# Fitting an antibody to a sugar transporter subunit

The starting design is an antibody Fv that sits across two helical stretches and the neighbouring loops of PTS sugar transporter subunit IIB, from Erysipelotrichaceae. All structures and binding effects here are computed rather than measured, and may be mistaken.

Target sequence: MNVLLVCSGGVSASIFMKKLKQMAEEKKIKFQLKACSLSSVTNTDILLLSPQVAYAKRQLQVYVEDEAHLIQINNFDYASLNTNNVLNEIMNIYTKDMGCK

Starting design: VH: QVQLVQSGAEVKKPGASVKVSCKASGYTSTISYMNWVRQATGQGLEWMGGMHLGHGIAGYAQKFQGRVTMTTNTAISTAYMELSSLRSEDTAVYYCVRVELLVSPSSLISRSDPWGQGTLVTVSS VL: QSVLTQPPSASGTPGQRVTISCSGSSSNIGDNDVSWYQQLPGTAPKLLIYSNNKRLSGVPDRFSGSKSGTSASLAIGGLQSEDEADYYCAAGSDVETDPIVFGGGTRLTVL

The two are predicted to dock like this:
């Protein structure tokens, strides 16, 4: 399962991605996690939007097969490096796509 | 009002390390970052790295990867930047800078204020 | 070489309006917020403008910032002698390992 974070860059984006990768490794979640700029988005299984690119949500839906696979990251979670909610949303999609459970 | 007070000037030989401290006098939120920026004499500003103060996770500029380490001691509200394998071109004023995140349901804005007073590091034989 | 391009110098007379440009690319100014700093001789930089056009509290309203496309601008109206300083733009960058970039600075002289 490929997960792509679309972000506008800056220190907060760089460090959020670092925290997200750490948490996924700690929880032994086997996703391929990558970041990209708005201009370099490609098709992916799950698309995560940082707060700074949330304005483009509608135009980015073409890169995922299901509207529910586009996740807008909560601004407070992003600022506080709270990656648990995002990872739970990813796991819920993963479980649903694998069929029951 | 937050002030950042840095350690005093240092003179180092090539190959040595330097560790600059930056103490916050006042409130520093757990969603703030501390950036480190340097300025060689008569030159522009260069970002070295930054750290999320709540989680202590640091990111470093490519140029300094492997030579820079940023740490904190939250008990005394102090951040540190250590630069190793010093060369003469590392002679500069080193600044710590707080980055405050202004967060609402609809926005996230960064504000780089305040700056420390700067620490002159001179690297000479 | 700085990533963002500023003119190395600018000048004006008291009461005039001066504009300092900052030119970048889609991967920095285009996608990211811009900030502006004033550096008086022998002092640390001070934040003037953040989030492209927002003044820090205590900054006179004669300072203003704007952004269009891949360029940003700092305008100083009603120029005063104390405005003589170096001015730096900065922006976030989409380059993961170098997420903050600066202009080379503009030395403003008040004639």
């Amino acid at each position: 399962m490929n997960v792509l974070l679309v972000c506008s860059g800056g220190v907060s984006a760089s460090i959020f991605m670092k925290k997200l990768k750490q948490m996924a490794e700690e929880k032994k979640i086997k996703f391929q996690l990558k970041a990209c700029s708005l201009s370099s988005v490609t098709n992916t299984d799950i698309l995560l939007l940082s707060p700074q690119v949330a304005y483009a949500k509608r135009q980015l839906q073409v890169y995922v097969e299901d509207e529910a696979h586009l996740i807008q990251i909560n601004n407070f979670d992003y600022a506080s490096l709270n990656t648990n909610n995002v990872l739970n949303e990813i796991m819920n999609i993963y479980t649903k796509d694998m069929g029951c459970k | 009002q937050v002030q950042l007070v840095q350690s005093g000037a240092e003179v180092k030989k090539p190959g040595a390390s330097v560790k600059v401290s930056c103490k916050a006098s006042g409130y520093t939120s757990t969603i703030s970052y501390m950036n480190w920026v340097r300025q060689a004499t008569g030159q522009g500003l260069e970002w070295m790295g930054g750290m999320h103060l709540g989680h202590g996770i640091a990111g470093y500029a490519q140029k300094f990867q492997g030579r820079v380490t940023m740490t904190t001691n939250t008990a005394i509200s102090t951040a540190y930047m250590e630069l190793s394998s010093l060369r003469s071109e590392d002679t500069a004023v080193y600044y710590c800078v707080r980055v405050e995140l202004l967060v609402s349901p609809s926005s996230l804005i960064s504000r780089s204020d305040p700056w420390g007073q700067g620490t002159l590091v001179t690297v000479s034989s | 070489q700085s990533v963002l391009t500023q003119p190395p110098s600018a000048s004006g007379t008291p009461g005039q309006r001066v504009t300092i440009s900052c030119s970048g690319s889609s991967s920095n100014i285009g996608d990211n917020d811009v900030s502006w700093y004033q550096q008086l001789p022998g002092t640390a930089p001070k934040l003037l403008i953040y989030s492209n056009n927002k003044r820090l509290s205590g900054v006179p309203d004669r300072f203003s910032g704007s952004k269009s496309g891949t360029s940003a601008s700092l305008a100083i109206g009603g120029l005063q002698s104390e405005d003589e300083a170096d001015y730096y733009c900065a922006a976030g960058s989409d380059v993961e390992t170098d997420p903050i970039v600066f202009g080379g600075g503009t030395r403003l002289t008040v004639l």

Numbering runs sequentially along each chain, and antibody residues are marked heavy or light. Heavy CDR3 lies against target Asn75, Phe76 and Ala79, while heavy CDR2 covers Ile15, Lys18 and Leu81. Light CDR3 meets target Gly10, and both chains surround Val11. Each variant is compared with the reference, the best design so far, and its edits carry forward only if it takes that place.

## 1. What do light S93L and P99M do?

They are predicted to be tolerated, without a gain. Light Ser93's backbone hydrogen bond to target Gly10 disappears, but light Met99 makes one instead and also reaches target Ser14. The exchange may simply balance out.

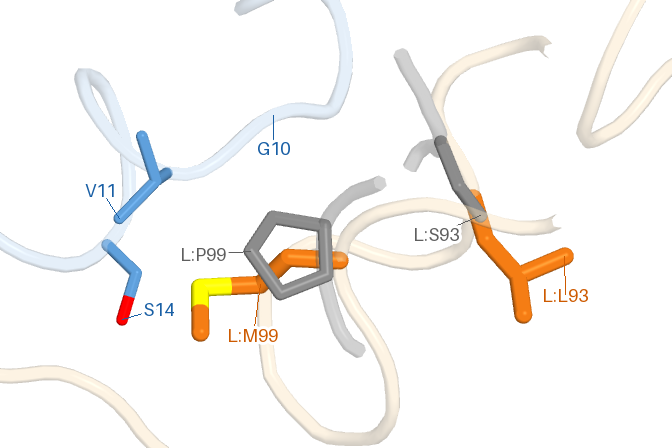
Light P99M and S93L beside target Gly10, Val11 and Ser14, with old side chains gray, new ones orange and target residues blue. Here and below, any dashes link polar atoms that lie close in one sampled model; the discussion ignores those that don't recur across predictions.

## 2. How do heavy I31V and light D31Y fare?

Predicted affinity holds steady. The smaller heavy Val31 keeps target Ala79 but loses Ser80, while light Tyr31 rests against target Leu38 and Ser39, on a loop the aspartate only grazed.

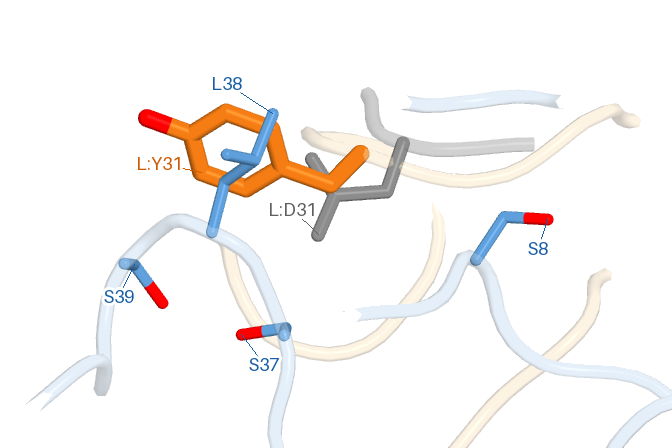
Light D31Y near target Ser8, Ser37, Leu38 and Ser39.

## 3. What about heavy I57V with light G92I?

Predicted affinity falls sharply. Heavy Val57, one carbon shorter, retains target Ile15 and Lys18 but loses Lys19. Light Ile92 presses against target Gly9, adding bulk where there was no side chain. Lost reach or a crowded loop could be responsible.

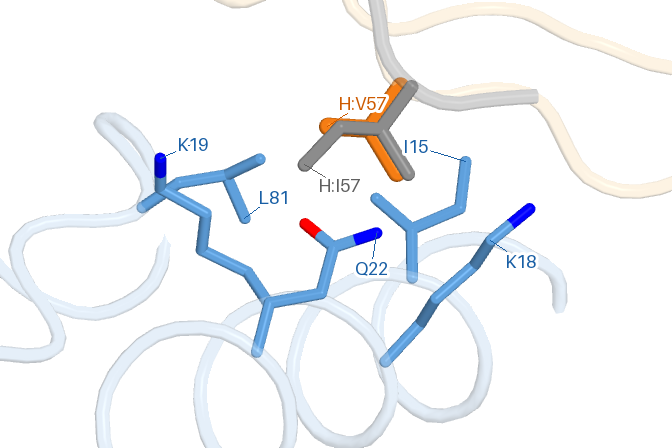
Heavy I57V among target Ile15, Lys18, Lys19 and Leu81.

## 4. What follows from heavy G59R, heavy L101G and light P99A?

The combination is predicted to be severely damaging. No reliable pose emerges, so the new contacts are unknown. Glycine removes the heavy Leu101 side chain that lay against target Ala79, and arginine may be too large beside target Ile15.

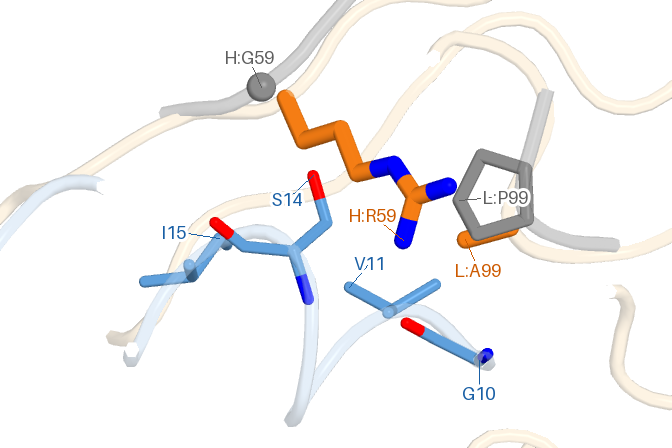
Light P99A and heavy G59R overlaid on the reference pose, near target Gly10, Val11, Ser14 and Ile15.

## 5. What happens with heavy Y33F, heavy H52F and light P99V?

This variant comes out far behind in the prediction, and its placement is uncertain. Heavy Tyr33 covered target Val11, Ser12 and Ile15, while heavy His52 hydrogen-bonded to the backbone of target Ala79. Phenylalanine keeps a ring at each site but lacks polar groups, which may matter here.

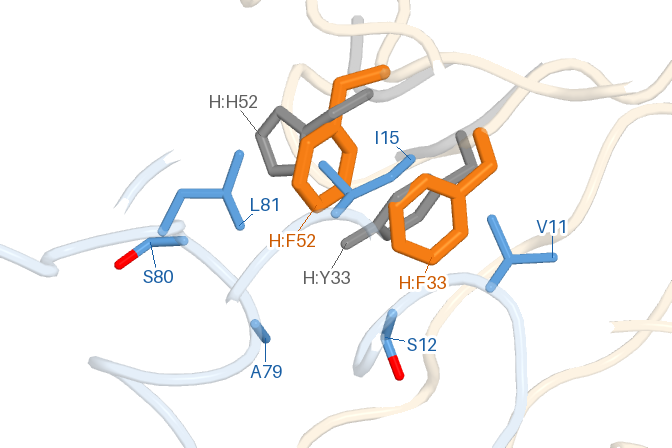
Heavy H52F and Y33F with target Val11, Ser12, Ile15, Ala79 and Leu81.

## 6. How do heavy G50P and L108I compare?

They are predicted to weaken binding. Heavy Pro50 adds contact with target Val11 and Ile15, but heavy Ile108 trades target Ala79 for Asn75, and heavy Tyr33 loses target Ser12. The new shapes may disturb the surrounding fit.

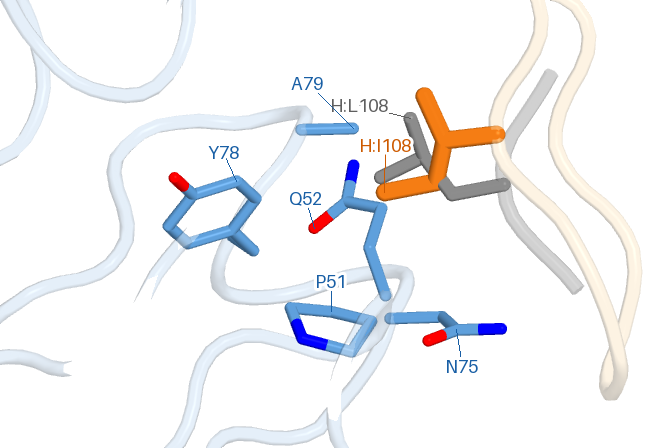
Heavy L108I beside target Pro51, Asn75, Tyr78 and Ala79.

## 7. What does heavy I57L do alone?

Predicted affinity rises, and this variant becomes the reference. Heavy Leu57 keeps target Ile15, Lys18 and Lys19 and adds Leu81. Leucine branches farther from the backbone than isoleucine, which apparently helps it span this patch of hydrophobic side chains and lysine stems.

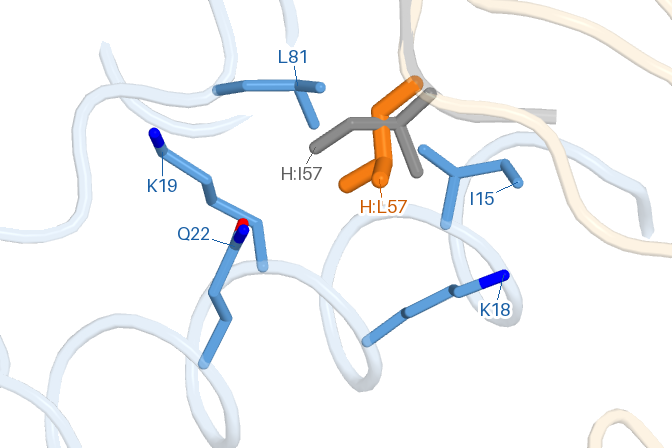
Heavy I57L among target Ile15, Lys18, Lys19 and Leu81.

## 8. What comes of heavy S107N and light P99L?

The pair is predicted to be damaging. Heavy Asn107 gains a backbone hydrogen bond to target Asn75, and the bond to target Gly10 passes from light position 99 to light Ser93. Losses elsewhere may explain the cost: heavy Leu57 leaves target Lys18 and Leu81, and light Asp31 loses packing against target Ser39.

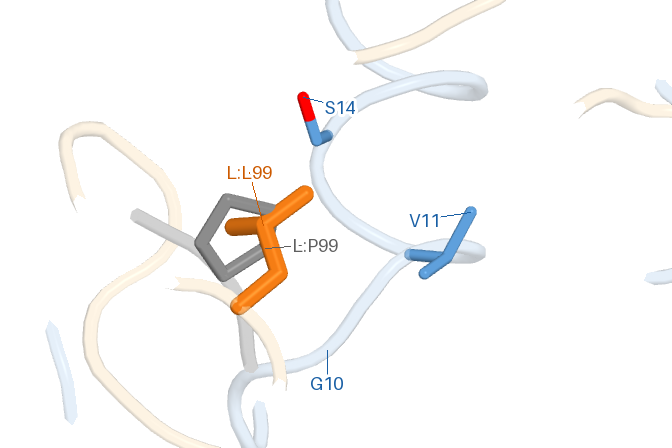
Light P99L beside target Gly10, Val11 and Ser14.

## 9. How do light S93D and P99D fare?

They come out about level in the prediction. Light Asp99 only brushes target Gly10, giving up proline's packing and backbone hydrogen bond, while light Asp93 remains peripheral. The contacts do not explain why this costs so little.

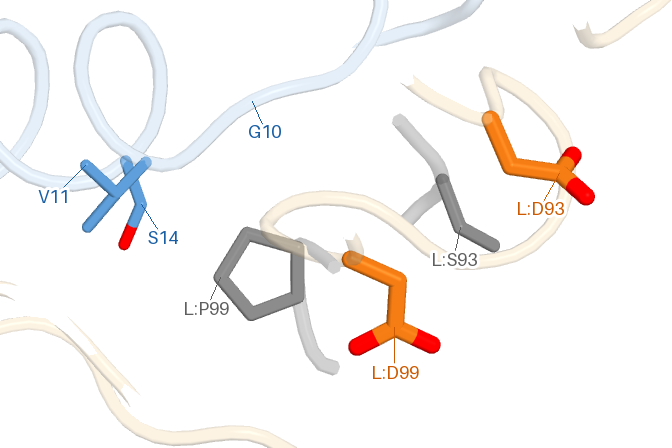
Light P99D and S93D near target Gly10, Val11 and Ser14.

## 10. What about heavy G59S with light N32S?

Together they are predicted to strengthen binding, and both enter the reference. Heavy Ser59 hydrogen-bonds to target Ser14 and meets Ile15, which glycine scarcely reached. Light Ser32 stays against target Ser8 but loses asparagine's bond to Gly9. A small hydroxyl seems suited to the helix surface, though neither edit is tested alone.

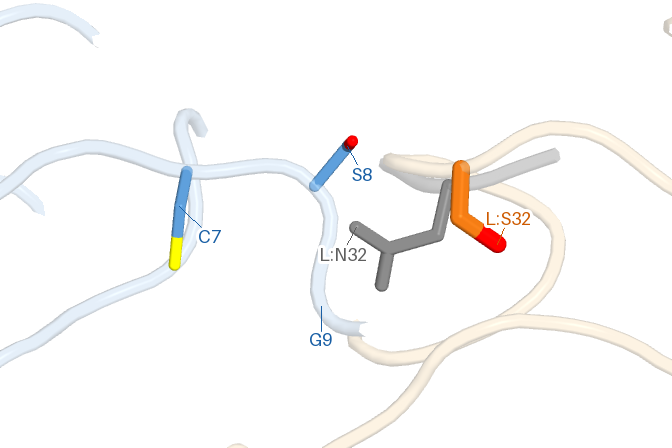
Light N32S beside target Cys7, Ser8 and Gly9.

## 11. What does light D33P do alone?

Predicted affinity is essentially unchanged, so the edit is set aside. Light Asp33 had no consistent contact, and proline merely skims target Ser8. Neighbouring light Ser32 gains a hydrogen bond to that residue's backbone, without evident benefit.

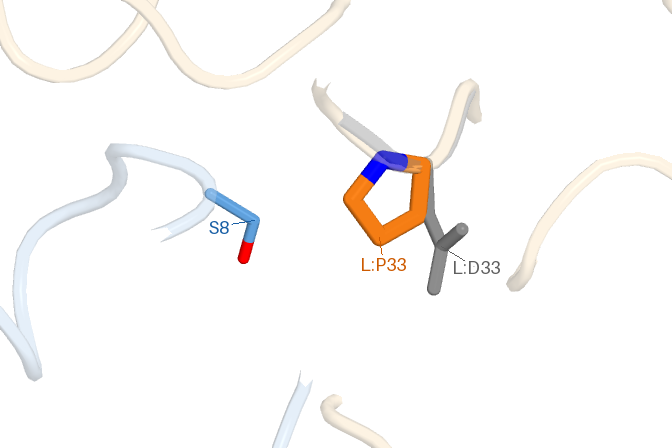
Light D33P near target Ser8.

## 12. What if heavy L53P and S110E accompany light D33P?

The trio is predicted to be advantageous and makes the new reference. Heavy Ser110 had no lasting contact, whereas glutamate hydrogen-bonds to the backbones of target Val11 and Ser12 and to the Ser12 side chain. These residues begin a helix, where exposed backbone NH groups tend to welcome negative charge.

Heavy position 53 stays off the target, and heavy His52 loses its bond to target Ala79. The glutamate is the likeliest contributor, although no variant isolates it.

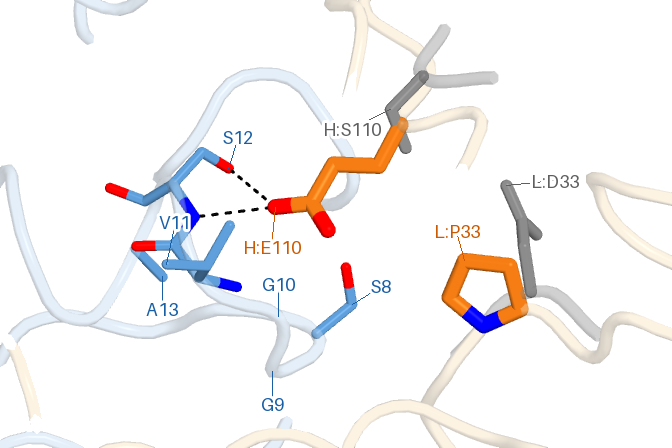
Heavy S110E and light D33P along target Ser8 through Ala13.

## 13. What follows from heavy L101N and light P99S?

Predicted affinity falls steeply, and the complex cannot be modelled with confidence. Heavy Leu101 lay against target Ser12 and Ala79, and light Pro99 against target Gly10 and Ser14. Since polar aspartate was tolerated at light position 99, losing the hydrophobic leucine is the stronger suspect.

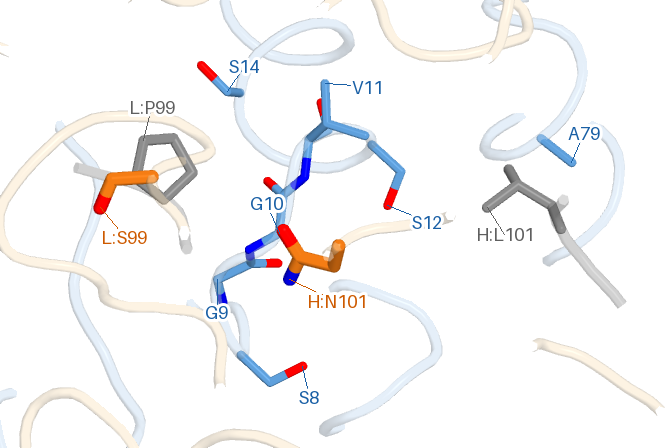
Light P99S and heavy L101N overlaid on the reference pose, near target Gly10, Ser12, Ser14 and Ala79.

## 14. How do heavy L57Y and light P99L compare?

They come out behind in the prediction. Heavy Tyr57 reaches farther along the helix and hydrogen-bonds to target Gln22. However, light Leu99 loses the backbone bond to target Gly10, and heavy Glu110 loses its bond to target Val11. Disruption at the helix start may outweigh the added reach.

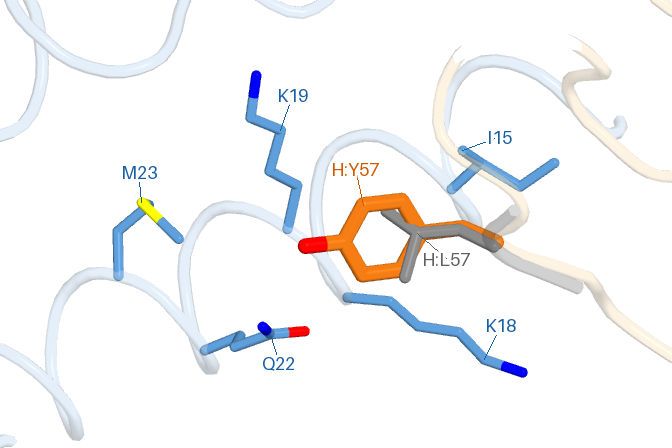
Heavy L57Y along target Ile15, Lys18, Lys19 and Gln22.

## 15. What happens with light E96P and I100M?

These edits are predicted to weaken binding. Light Glu96 touched target Met17 and hydrogen-bonded to the Ala35 backbone; proline instead bonds through its own backbone to target Ser14. Light Met100 loses isoleucine's contact with target Gly10. New bonds from light Asp94 to target Ser37 apparently fail to compensate.

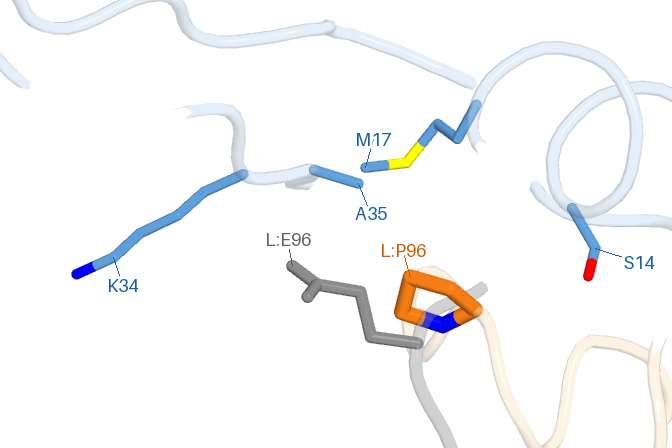
Light E96P near target Ser14, Met17, Lys34 and Ala35.

## 16. What does heavy G54K do?

It is predicted to be tolerated and leaves the reference unchanged. Neither glycine nor lysine consistently meets the target, so the added charge probably faces solvent.

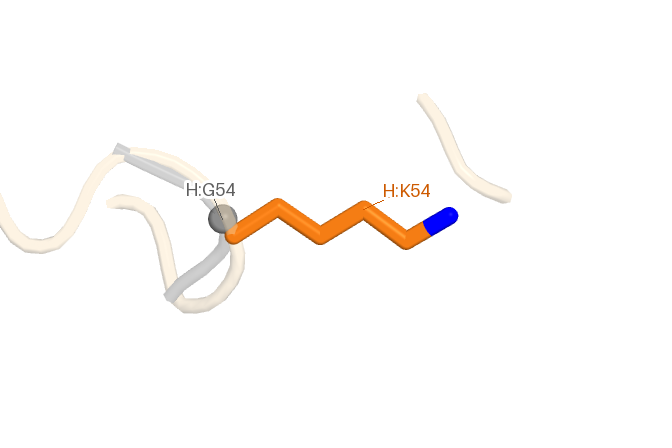
Heavy G54K, with no target residue close enough to draw.

## 17. What about heavy N35M and L108V?

The pair comes out ahead in the prediction and joins the reference. Heavy Met35 settles against target Val11, which asparagine only grazed, and heavy Trp47 and Glu110 also close around it. Heavy Val108 keeps target Pro51 and Tyr78, exchanges Ala79 for Asn75, and bonds through its backbone to target Gln52. Better burial of the hydrophobic target valine is a plausible cause, but the edits' effects cannot be separated.

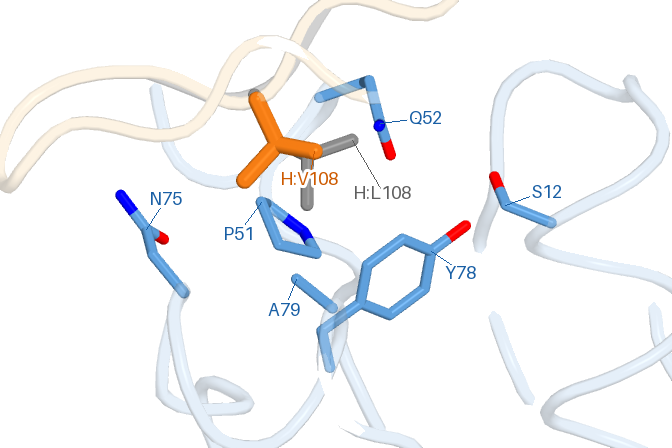
Heavy L108V among target Pro51, Gln52, Asn75, Tyr78 and Ala79.

## 18. How do heavy H55Y, heavy V108L and light S93Y fare?

Predicted affinity hardly moves, so the reference stands. Heavy Tyr55 replaces a hydrogen bond to target Lys19 with packing, and light Tyr93 remains marginal. Heavy Leu108 regains target Ala79 but loses Asn75 and the Gln52 bond, suggesting that either leucine or valine can serve here.

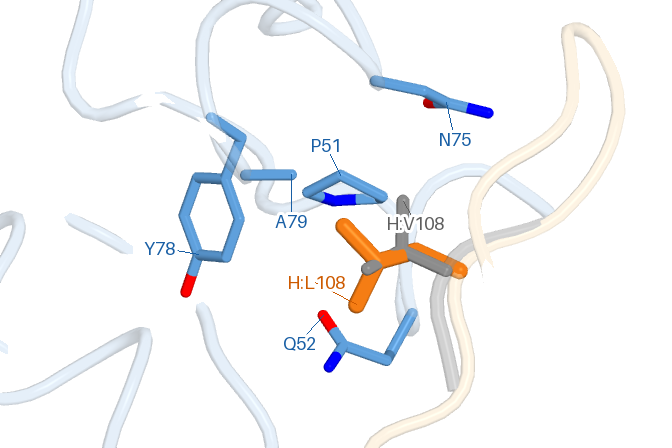
Heavy V108L among target Pro51, Gln52, Asn75, Tyr78 and Ala79.

## The resulting design

Variant 17 is the best overall, far ahead of the start in the prediction and with a confidently modelled interface. It carries heavy N35M, L53P, I57L, G59S, L108V and S110E, plus light N32S and D33P.

Final design: VH: QVQLVQSGAEVKKPGASVKVSCKASGYTSTISYMMWVRQATGQGLEWMGGMHPGHGLASYAQKFQGRVTMTTNTAISTAYMELSSLRSEDTAVYYCVRVELLVSPSSVIERSDPWGQGTLVTVSS VL: QSVLTQPPSASGTPGQRVTISCSGSSSNIGDSPVSWYQQLPGTAPKLLIYSNNKRLSGVPDRFSGSKSGTSASLAIGGLQSEDEADYYCAAGSDVETDPIVFGGGTRLTVL

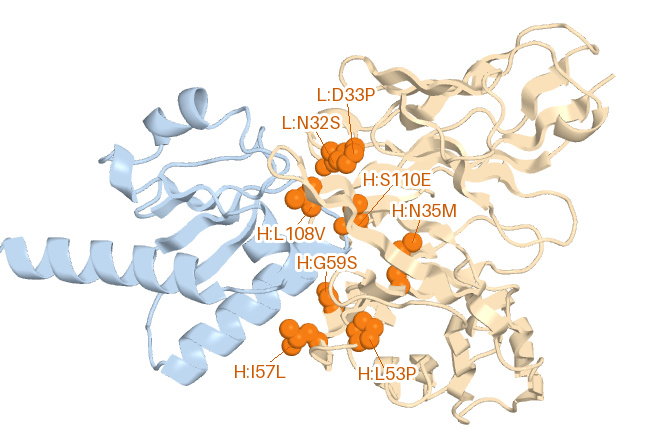
The final complex, with the target pale blue, the antibody pale orange and side chains changed from the start as orange spheres.

## What this target wants

The predictions favor hydrophobic cover around target Val11, supplied by heavy Tyr33, Met35, Trp47 and Val99. Alongside it they favor an acidic heavy Glu110 at the helix start and a small hydrogen-bonding heavy Ser59 beside target Ser14, though these preferences are inferred from combined edits. The clearest single preference is leucine at heavy position 57, against target Ile15 and Lys19.

Nonpolar heavy Leu101, Val103 and Pro105, with valine or leucine at heavy position 108, cover the target helix bearing Asn75 and Ala79. Light Asp31, Ser32 and Glu96 supply hydrogen bonds to the target's loops and strand.

The predictions argue against combinations that strip away heavy Leu101, remove the polar groups of heavy Tyr33 and His52, add bulk at heavy Gly50 or light Gly92, or replace light Glu96 and Ile100. Light position 93 and heavy position 54 appear permissive. Light Pro99 can sometimes be replaced, but no variant that changes it improves predicted binding.